The target is the YjbR protein from Actinomycetota.

Target sequence: MAVPIADFLAIIERLPGASGTDSERWTTFRVGGRTFGYLWPATSTVGLKQTIAEQLALVAERPDVFEIQFTAGAFGWVVVYLDGIERDELVELTFEAWRLTAPEDLVQRQGDRLPFPDRPREQGGQAGRTDWAVRNTSPGS

Starting binder sequence: GPPPTDEELDEEFEDIQRAFFSSEDMTIEKFLELLKVIKAKYGDGGHADYVLKSYRANPEAYSAAFERMTQ

In silico complex, binder last:
Amino acid sequence: MAVPIADFLAIIERLPGASGTDSERWTTFRVGGRTFGYLWPATSTVGLKQTIAEQLALVAERPDVFEIQFTAGAFGWVVVYLDGIERDELVELTFEAWRLTAPEDLVQRQGDRLPFPDRPREQGGQAGRTDWAVRNTSPGS
Amino acid sequence: GPPPTDEELDEEFEDIQRAFFSSEDMTIEKFLELLKVIKAKYGDGGHADYVLKSYRANPEAYSAAFERMTQ
């Protein structure tokens, strides 16, 4: 049931153009200079940008897994408890957050397909074993 | 005044997170005061403005969310 933080970071690593900036107690994820996600390690939660309709539906259906991001004030931000979500659902919501935020040309090149294989686990030459913060901080950290 | 740009909204939320994590013993009362300062910087229609309005409408729900984030 629970998704480890490392598995969430592996999802981020597969999103075209996504990068993160680590602060002491959170990480901000951006694409095209715009923010689409957050990680709060101390509570094993992530913040994902969704449409207002999807935010309301998620929170209404499973309030133990999803809540409205109160500290942002923006409509559509959803806090996700990693301890209560299925991996495939987290992949879909994270991709949607990226899709809603990424530049139009990047979204068009990616299309509707999730950028993940259907395999049960990742193997071989993917960057999933690399600390994403090290990989994503090399140009601008 | 004019609505905030997406870039301004992103910058404001980073400031809100810095404020939230600025103290290990942050309280909802202190946080709300910090949000008023952030609202003064970024103006109406942003994250801080929305949170302050939403808190006034439902203080118990927002206090509960605050407590979950401080654990």

All structures and binding effects here are inferred by computation, and none is measured.

The first template, the design against which mutations are judged, is the starting binder. Its F21, in helix 1, rests against target R25, W26 and W40. May I ask whether F21->I is bad news for binding?

Prediction: Yes, very bad news. I21 reaches only target R25, and hydrogen bonds from binder D10 to the target T35 backbone and from binder E14 to target W26 and T28 disappear. Isoleucine seems unable to replace the ring against the tryptophans.

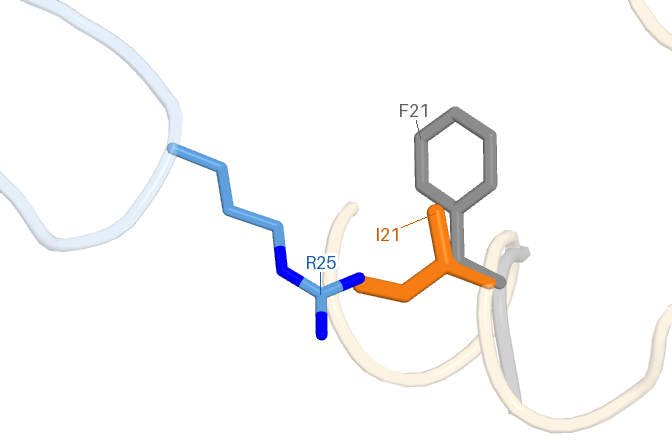
F21->I near target R25, with the old binder overlaid on the new pose; old side chains are gray, new ones orange and target residues blue. Only one of the repeated predictions is pictured each time, with dashes for its possible hydrogen bonds; some don't hold up in repeat predictions, and the text doesn't count them.

Is F21->V, which puts a still smaller side chain by target R25, W26 and W40, harmful or helpful?

Prediction: Very harmful, apparently. V21 touches only target W26, and binder E14 and Q17 lose hydrogen bonds to target W26 and W40, respectively. Both replacements suggest that this patch needs the reach and flat face of an aromatic ring, and F21 stays.

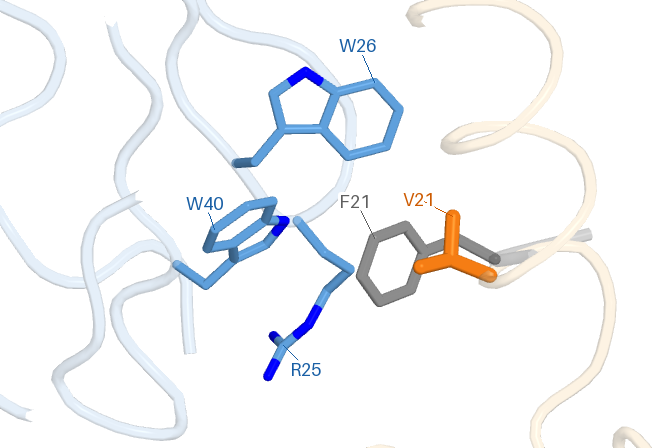
F21->V with target R25, W26 and W40.

Binder R18, in helix 1, lies against target W26, while the binder's terminal Q71 grazes target T43. Suppose R18->G and Q71->L were introduced. What would happen to binding?

Prediction: Probably little change at all. G18 nearly lets go of target W26, but L71 meets target W40 and forms backbone hydrogen bonds with target F70 and T71. Gains at the tail may offset losses along helix 1. Neither mutation is kept.

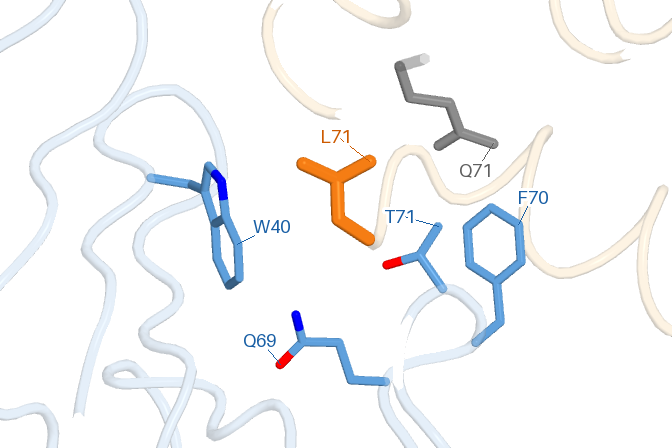
Q71->L with target W40, Q69, F70 and T71, the old binder overlaid on the new pose.

In helix 4, binder Y62 leans on target F70. I would like to ask, if you don't mind, whether Y62->V is bad news for binding.

Prediction: No, it's good news, and this design becomes the template. V62 still touches target F70, binder V51 joins it there, and binder H47 gains a hydrogen bond to the target T71 backbone. The smaller side chain may let helix 3 settle against this target loop, outweighing helix 1 contacts lost with target Y38 and Q69.

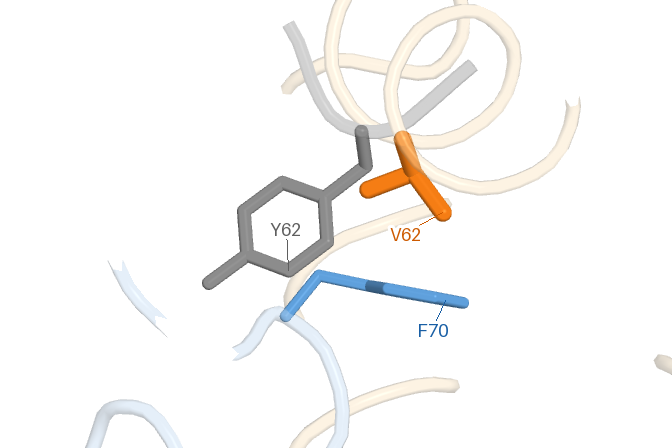
Y62->V beside target F70.

One turn along, binder F66 also contacts target F70. Is F66->V harmful or helpful?

Prediction: Harmful, apparently, so F66 stays. V66 keeps the contact and binder F13 regains target Q69, so the contacts do not explain the decline. A change that suits one position around a ring need not suit the next.

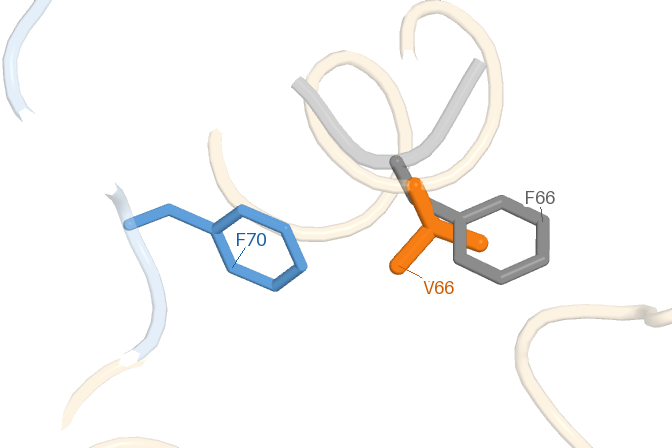
F66->V beside target F70.

In helix 1, binder F13 touches target Y38, W40 and T71, while binder Q17 touches target W26 and Y38 and hydrogen-bonds to W40. The binder's loop residue S23 has no lasting contact. Suppose F13->I, Q17->I and S23->N were introduced. How would binding respond?

Prediction: It would likely improve, and all three enter the template. I13 meets target Y38, A72 and W77, I17 keeps target W26 and Y38 without the hydrogen bond, and N23 remains free. Binder D10 gains a salt bridge with target R34, and binder M69 reaches target W40. Branched hydrophobic side chains may seat the helix better on this aromatic surface, though no single mutation can be credited.

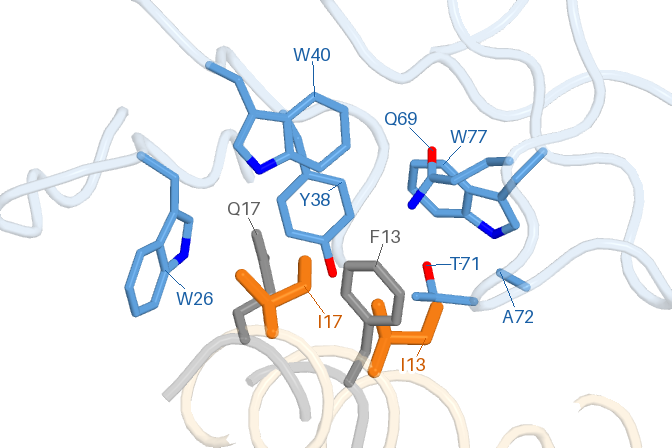
F13->I and Q17->I among target W26, Y38, W40, A72 and W77.

The binder's loop residue E24 skims target R25, its V51 in helix 3 sits on target F70 and T71, and its R68 in helix 4 forms a salt bridge with target E67. Is the combination of E24->D, V51->L and R68->K bad news for binding?

Prediction: Yes, very bad news. The binder can no longer be placed reliably, so its new contacts are unknown. Each swap preserves charge or hydrophobicity, but leucine may crowd the target loop, and lysine may pair less well than arginine.

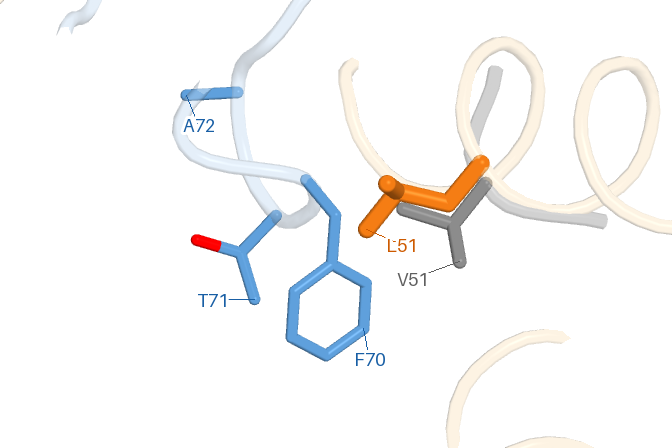
V51->L overlaid on the template's pose, near target F70, T71 and A72.

In this template, binder G46, in a loop, only brushes target F75, and binder F66 only brushes target F70. Are G46->I and F66->M together harmful or helpful?

Prediction: Very harmful, apparently, with no dependable bound arrangement. Glycine allows backbone turns that isoleucine resists, so loop strain is plausible, although losing the binder's ring at 66 could also matter.

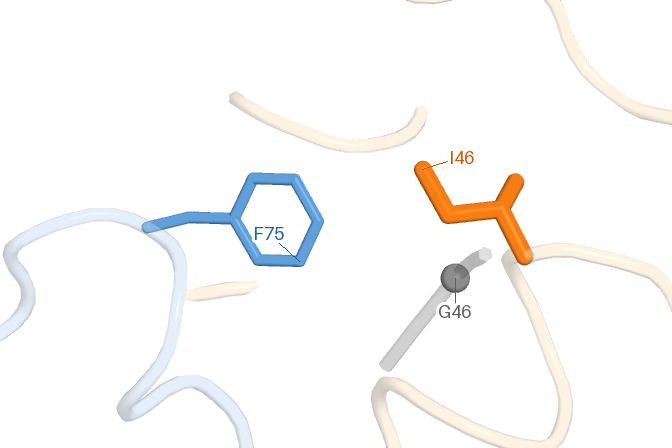
G46->I overlaid on the template's pose, near target F75.

Binder I13 contacts target Y38, A72 and W77, and binder I17 contacts target W26 and Y38. Suppose I13->Q and I17->F were introduced. What would become of binding?

Prediction: It would probably weaken sharply, and the binder's position becomes uncertain. A polar amide at 13 may suit its hydrophobic surroundings poorly, or a ring at 17 may be too bulky.

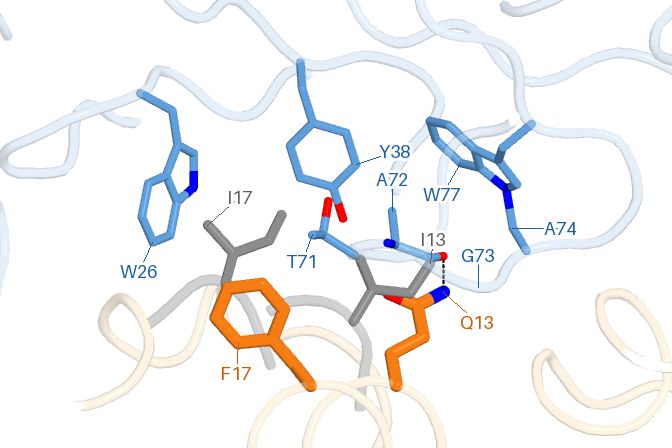
I13->Q and I17->F with target W26, Y38, A72 and W77.

May I ask whether I17->Q alone, restoring glutamine where the binder's isoleucine meets target W26 and Y38, is bad news for binding?

Prediction: Yes, it's bad news, and the template is unchanged. Q17 keeps both neighbors and hydrogen-bonds to target W40 and T71. Binder F20 now presses on target F70, while binder R68 loses its packing against target E67. The new bonds may not repay the cost of stripping water from the amide in this setting.

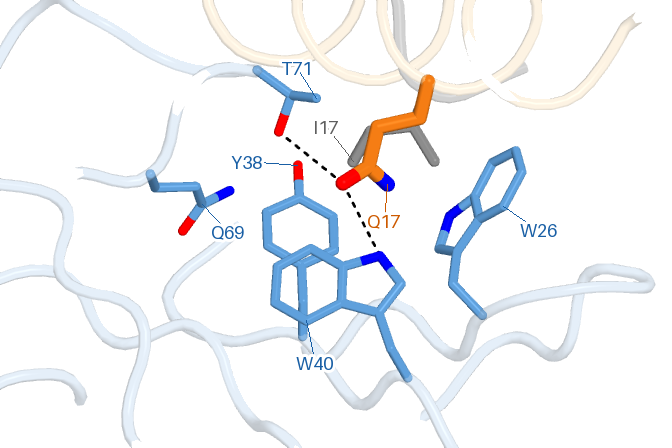
I17->Q with target W26, Y38, W40 and T71.

In helix 1, binder L9 touches target F75, and binder D10 forms a salt bridge with target R34 and a hydrogen bond to the target T35 backbone. The binder's loop residue G45 grazes target F75. Are L9->V, D10->Y and G45->M harmful or helpful?

Prediction: Severely harmful, apparently. No trustworthy complex emerges. Removing the negative charge facing target R34 is a plausible cause, but the other two mutations may share the blame.

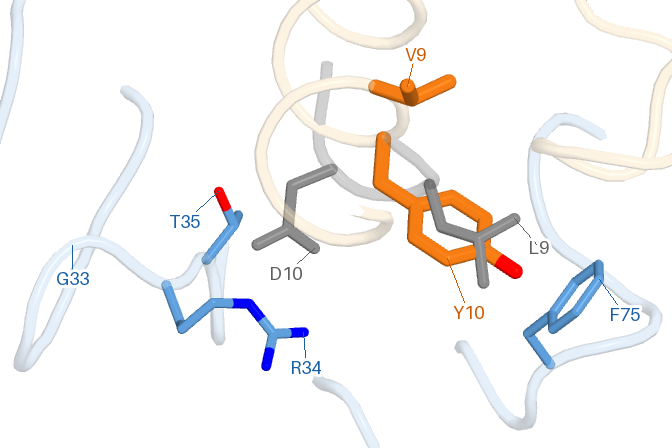
D10->Y and L9->V overlaid on the template's pose, near target R34, T35 and F75.

Binder D10 holds target R34 and T35, binder I16 in helix 1 rests on target T71, and binder G46 skims target F75. Suppose D10->L, I16->H and G46->Y were introduced. What would happen to binding?

Prediction: It would probably weaken greatly, and the new contacts cannot be read with confidence. Leucine cannot form a salt bridge, histidine makes a hydrophobic position more polar, and tyrosine restricts a flexible loop. Any of these might be responsible.

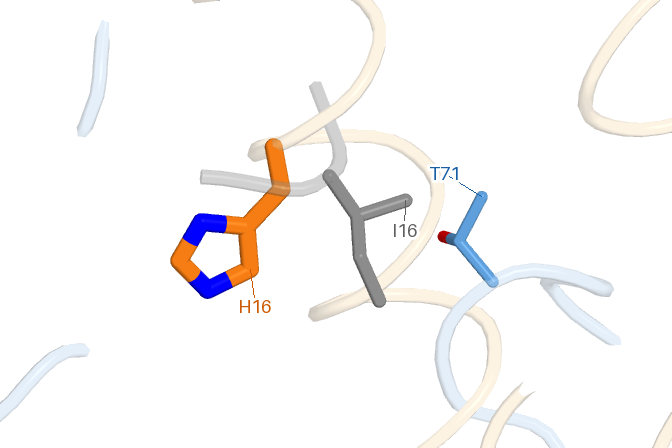
I16->H overlaid on the template's pose, beside target T71.

Binder I17 lies against target W26 and Y38, while binder F20, a turn further along helix 1, has no stable target partner. I would like to ask whether I17->Q with F20->L is bad news for binding.

Prediction: No, it's good news, and this design becomes the template. Q17 nestles against target W26, Y38 and W40, L20 lightly brushes target F70 and T71, and binder I13 trades target A72 for T71. Because I17->Q alone is unfavorable, F20->L makes the difference, at least alongside Q17. Leucine may let its neighbors fit better while contributing little contact itself.

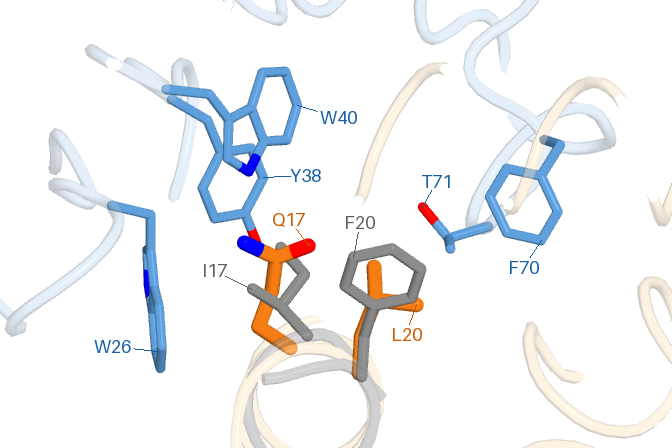
I17->Q and F20->L with target W26, Y38, W40, F70 and T71.

Binder H47, in helix 3, touches target A72 and F75, binder V62 touches target F70, and binder R68 pairs with target E67. Are H47->I, V62->W and R68->N harmful or helpful?

Prediction: Very harmful, apparently, leaving the binding geometry unresolved. The design removes a polar ring, restores bulk where valine outperforms tyrosine, and gives up a positive charge. Each could contribute.

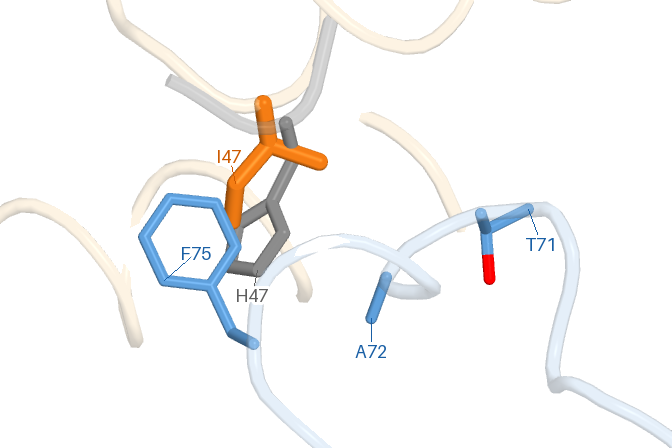
H47->I overlaid on the template's pose, near target T71, A72 and F75.

Binder L9 sits on target F75, binder L20 grazes target F70 and T71, and binder R68 bridges to target E67. Suppose L9->R, L20->M and R68->Q were introduced. How would binding fare?

Prediction: It would probably weaken a great deal, and the binder finds no convincing placement. Putting a charge at a hydrophobic contact while removing one from a salt bridge may be costly. The methionine's effect cannot be separated out.

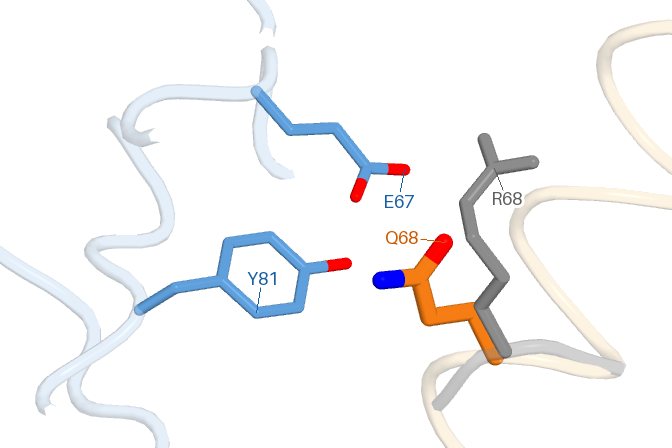
R68->Q overlaid on the template's pose, near target E67 and Y81.

Binder E14, in helix 1, hydrogen-bonds to target T28 and forms a salt bridge with target R30. Binder G45 skims target F75, and binder F66 rests on target F70. May I ask whether E14->S, G45->I and F66->W are bad news for binding?

Prediction: Yes, very bad news. The modelled complex is too uncertain to show why. Serine lacks glutamate's reach and charge, and the two larger side chains may strain the binder's loop or crowd target F70.

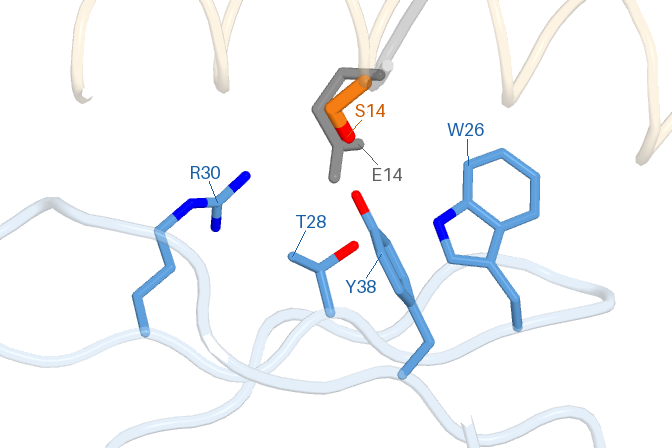
E14->S overlaid on the template's pose, near target W26, T28, R30 and Y38.

Is H47->I on its own, where the binder's histidine meets target A72 and F75, harmful or helpful?

Prediction: Strongly harmful, apparently. I47 keeps both partners and adds target T71, but binder Y50 leaves target G73, and binder I13 shifts from target T71 to A72 and W77. Histidine's flat, polar ring may position this target loop in a way that a branched hydrophobic side chain cannot.

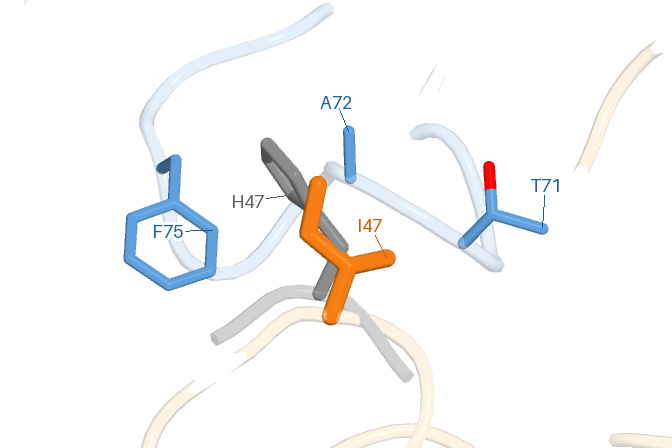
H47->I with target T71, A72 and F75.

Binder G45 lies at the edge of target F75, and binder A65, in helix 4, sits against target F70. Suppose G45->N and A65->E were introduced. What would happen to binding?

Prediction: It would probably weaken sharply. Both positions keep their partners and binder E24 even gains a salt bridge with target R25, though binder I13 slips from target T71 to A72. The contacts explain little. A carboxylate against target F70 or the loss of a loop glycine may be the cost.

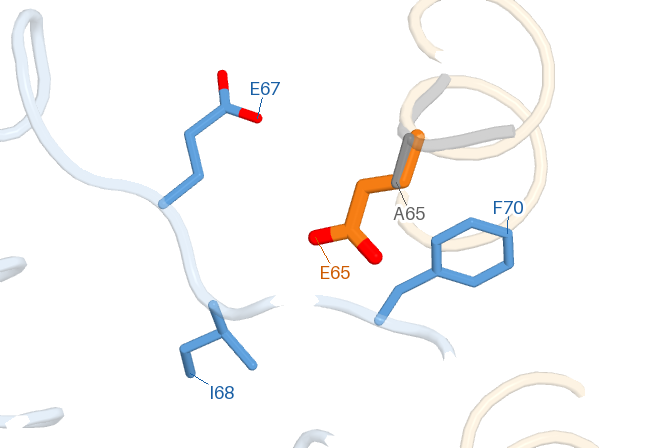
A65->E with target E67, I68 and F70.

Binder E14 engages target T28 and R30, while binder E24 only just reaches target R25. I would like to ask, if you don't mind, whether E14->D and E24->P are bad news for binding.

Prediction: No, neither good nor bad, and the template stays. The shorter D14 loses target T28 but keeps the salt bridge with target R30, and P24 remains peripheral. This suggests that charge matters more than length at binder position 14.

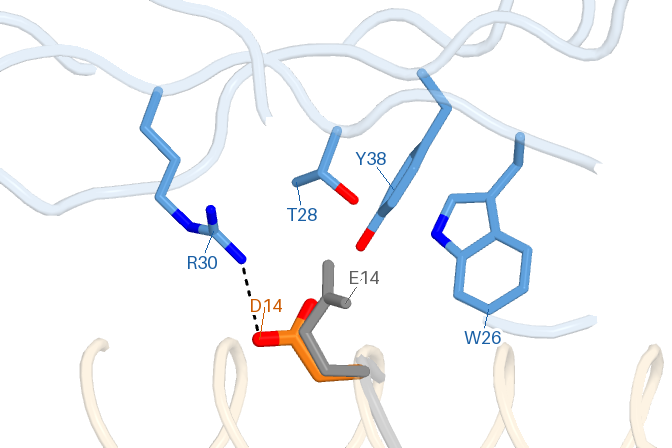
E14->D with target W26, T28, R30 and Y38.

The best design overall carries F13->I, F20->L, S23->N and Y62->V, with Q17 as in the starting binder. It ranks far above the start in the predictions, and its interface is modelled with confidence.

Final binder sequence: GPPPTDEELDEEIEDIQRALFSNEDMTIEKFLELLKVIKAKYGDGGHADYVLKSYRANPEAVSAAFERMTQ

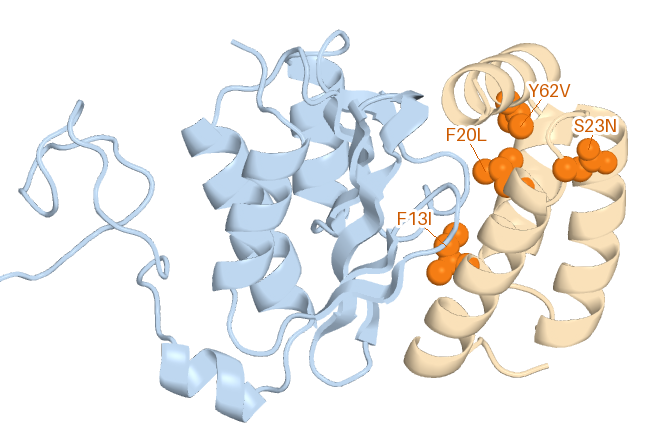
The final complex, with the target pale blue, the binder pale orange and side chains that differ from the start as orange spheres.

The predictions favor a binder whose helix 1 covers the target's aromatic patch of W26, Y38 and W40. The clearest preference there is for phenylalanine at binder position 21 over smaller, branched residues. The best combination has isoleucine at 13 and 16, and glutamine at 17 provided that leucine sits at 20. Acidic residues at binder positions 6 and 10 face target R34, and either acid at 14 appears able to pair with target R30.

The target loop from F70 to F75 is the other main foothold. Here the predictions favor compact valine at binder position 62, phenylalanine at 66 and, strongly, histidine over isoleucine at 47. Binder F31, V51, A65 and M69 complete a hydrophobic surround for target F70, binder L9 covers target F75, and binder R68 supplies a positive charge for target E67.

Designs that remove those paired charges, put charges against target F70 or F75, or replace the binder's glycines at 45 and 46 all fare poorly, although always with other mutations present. The predictions favor avoiding such changes and choosing side chains for their fit, since added contacts or hydrogen bonds alone do not ensure a better design.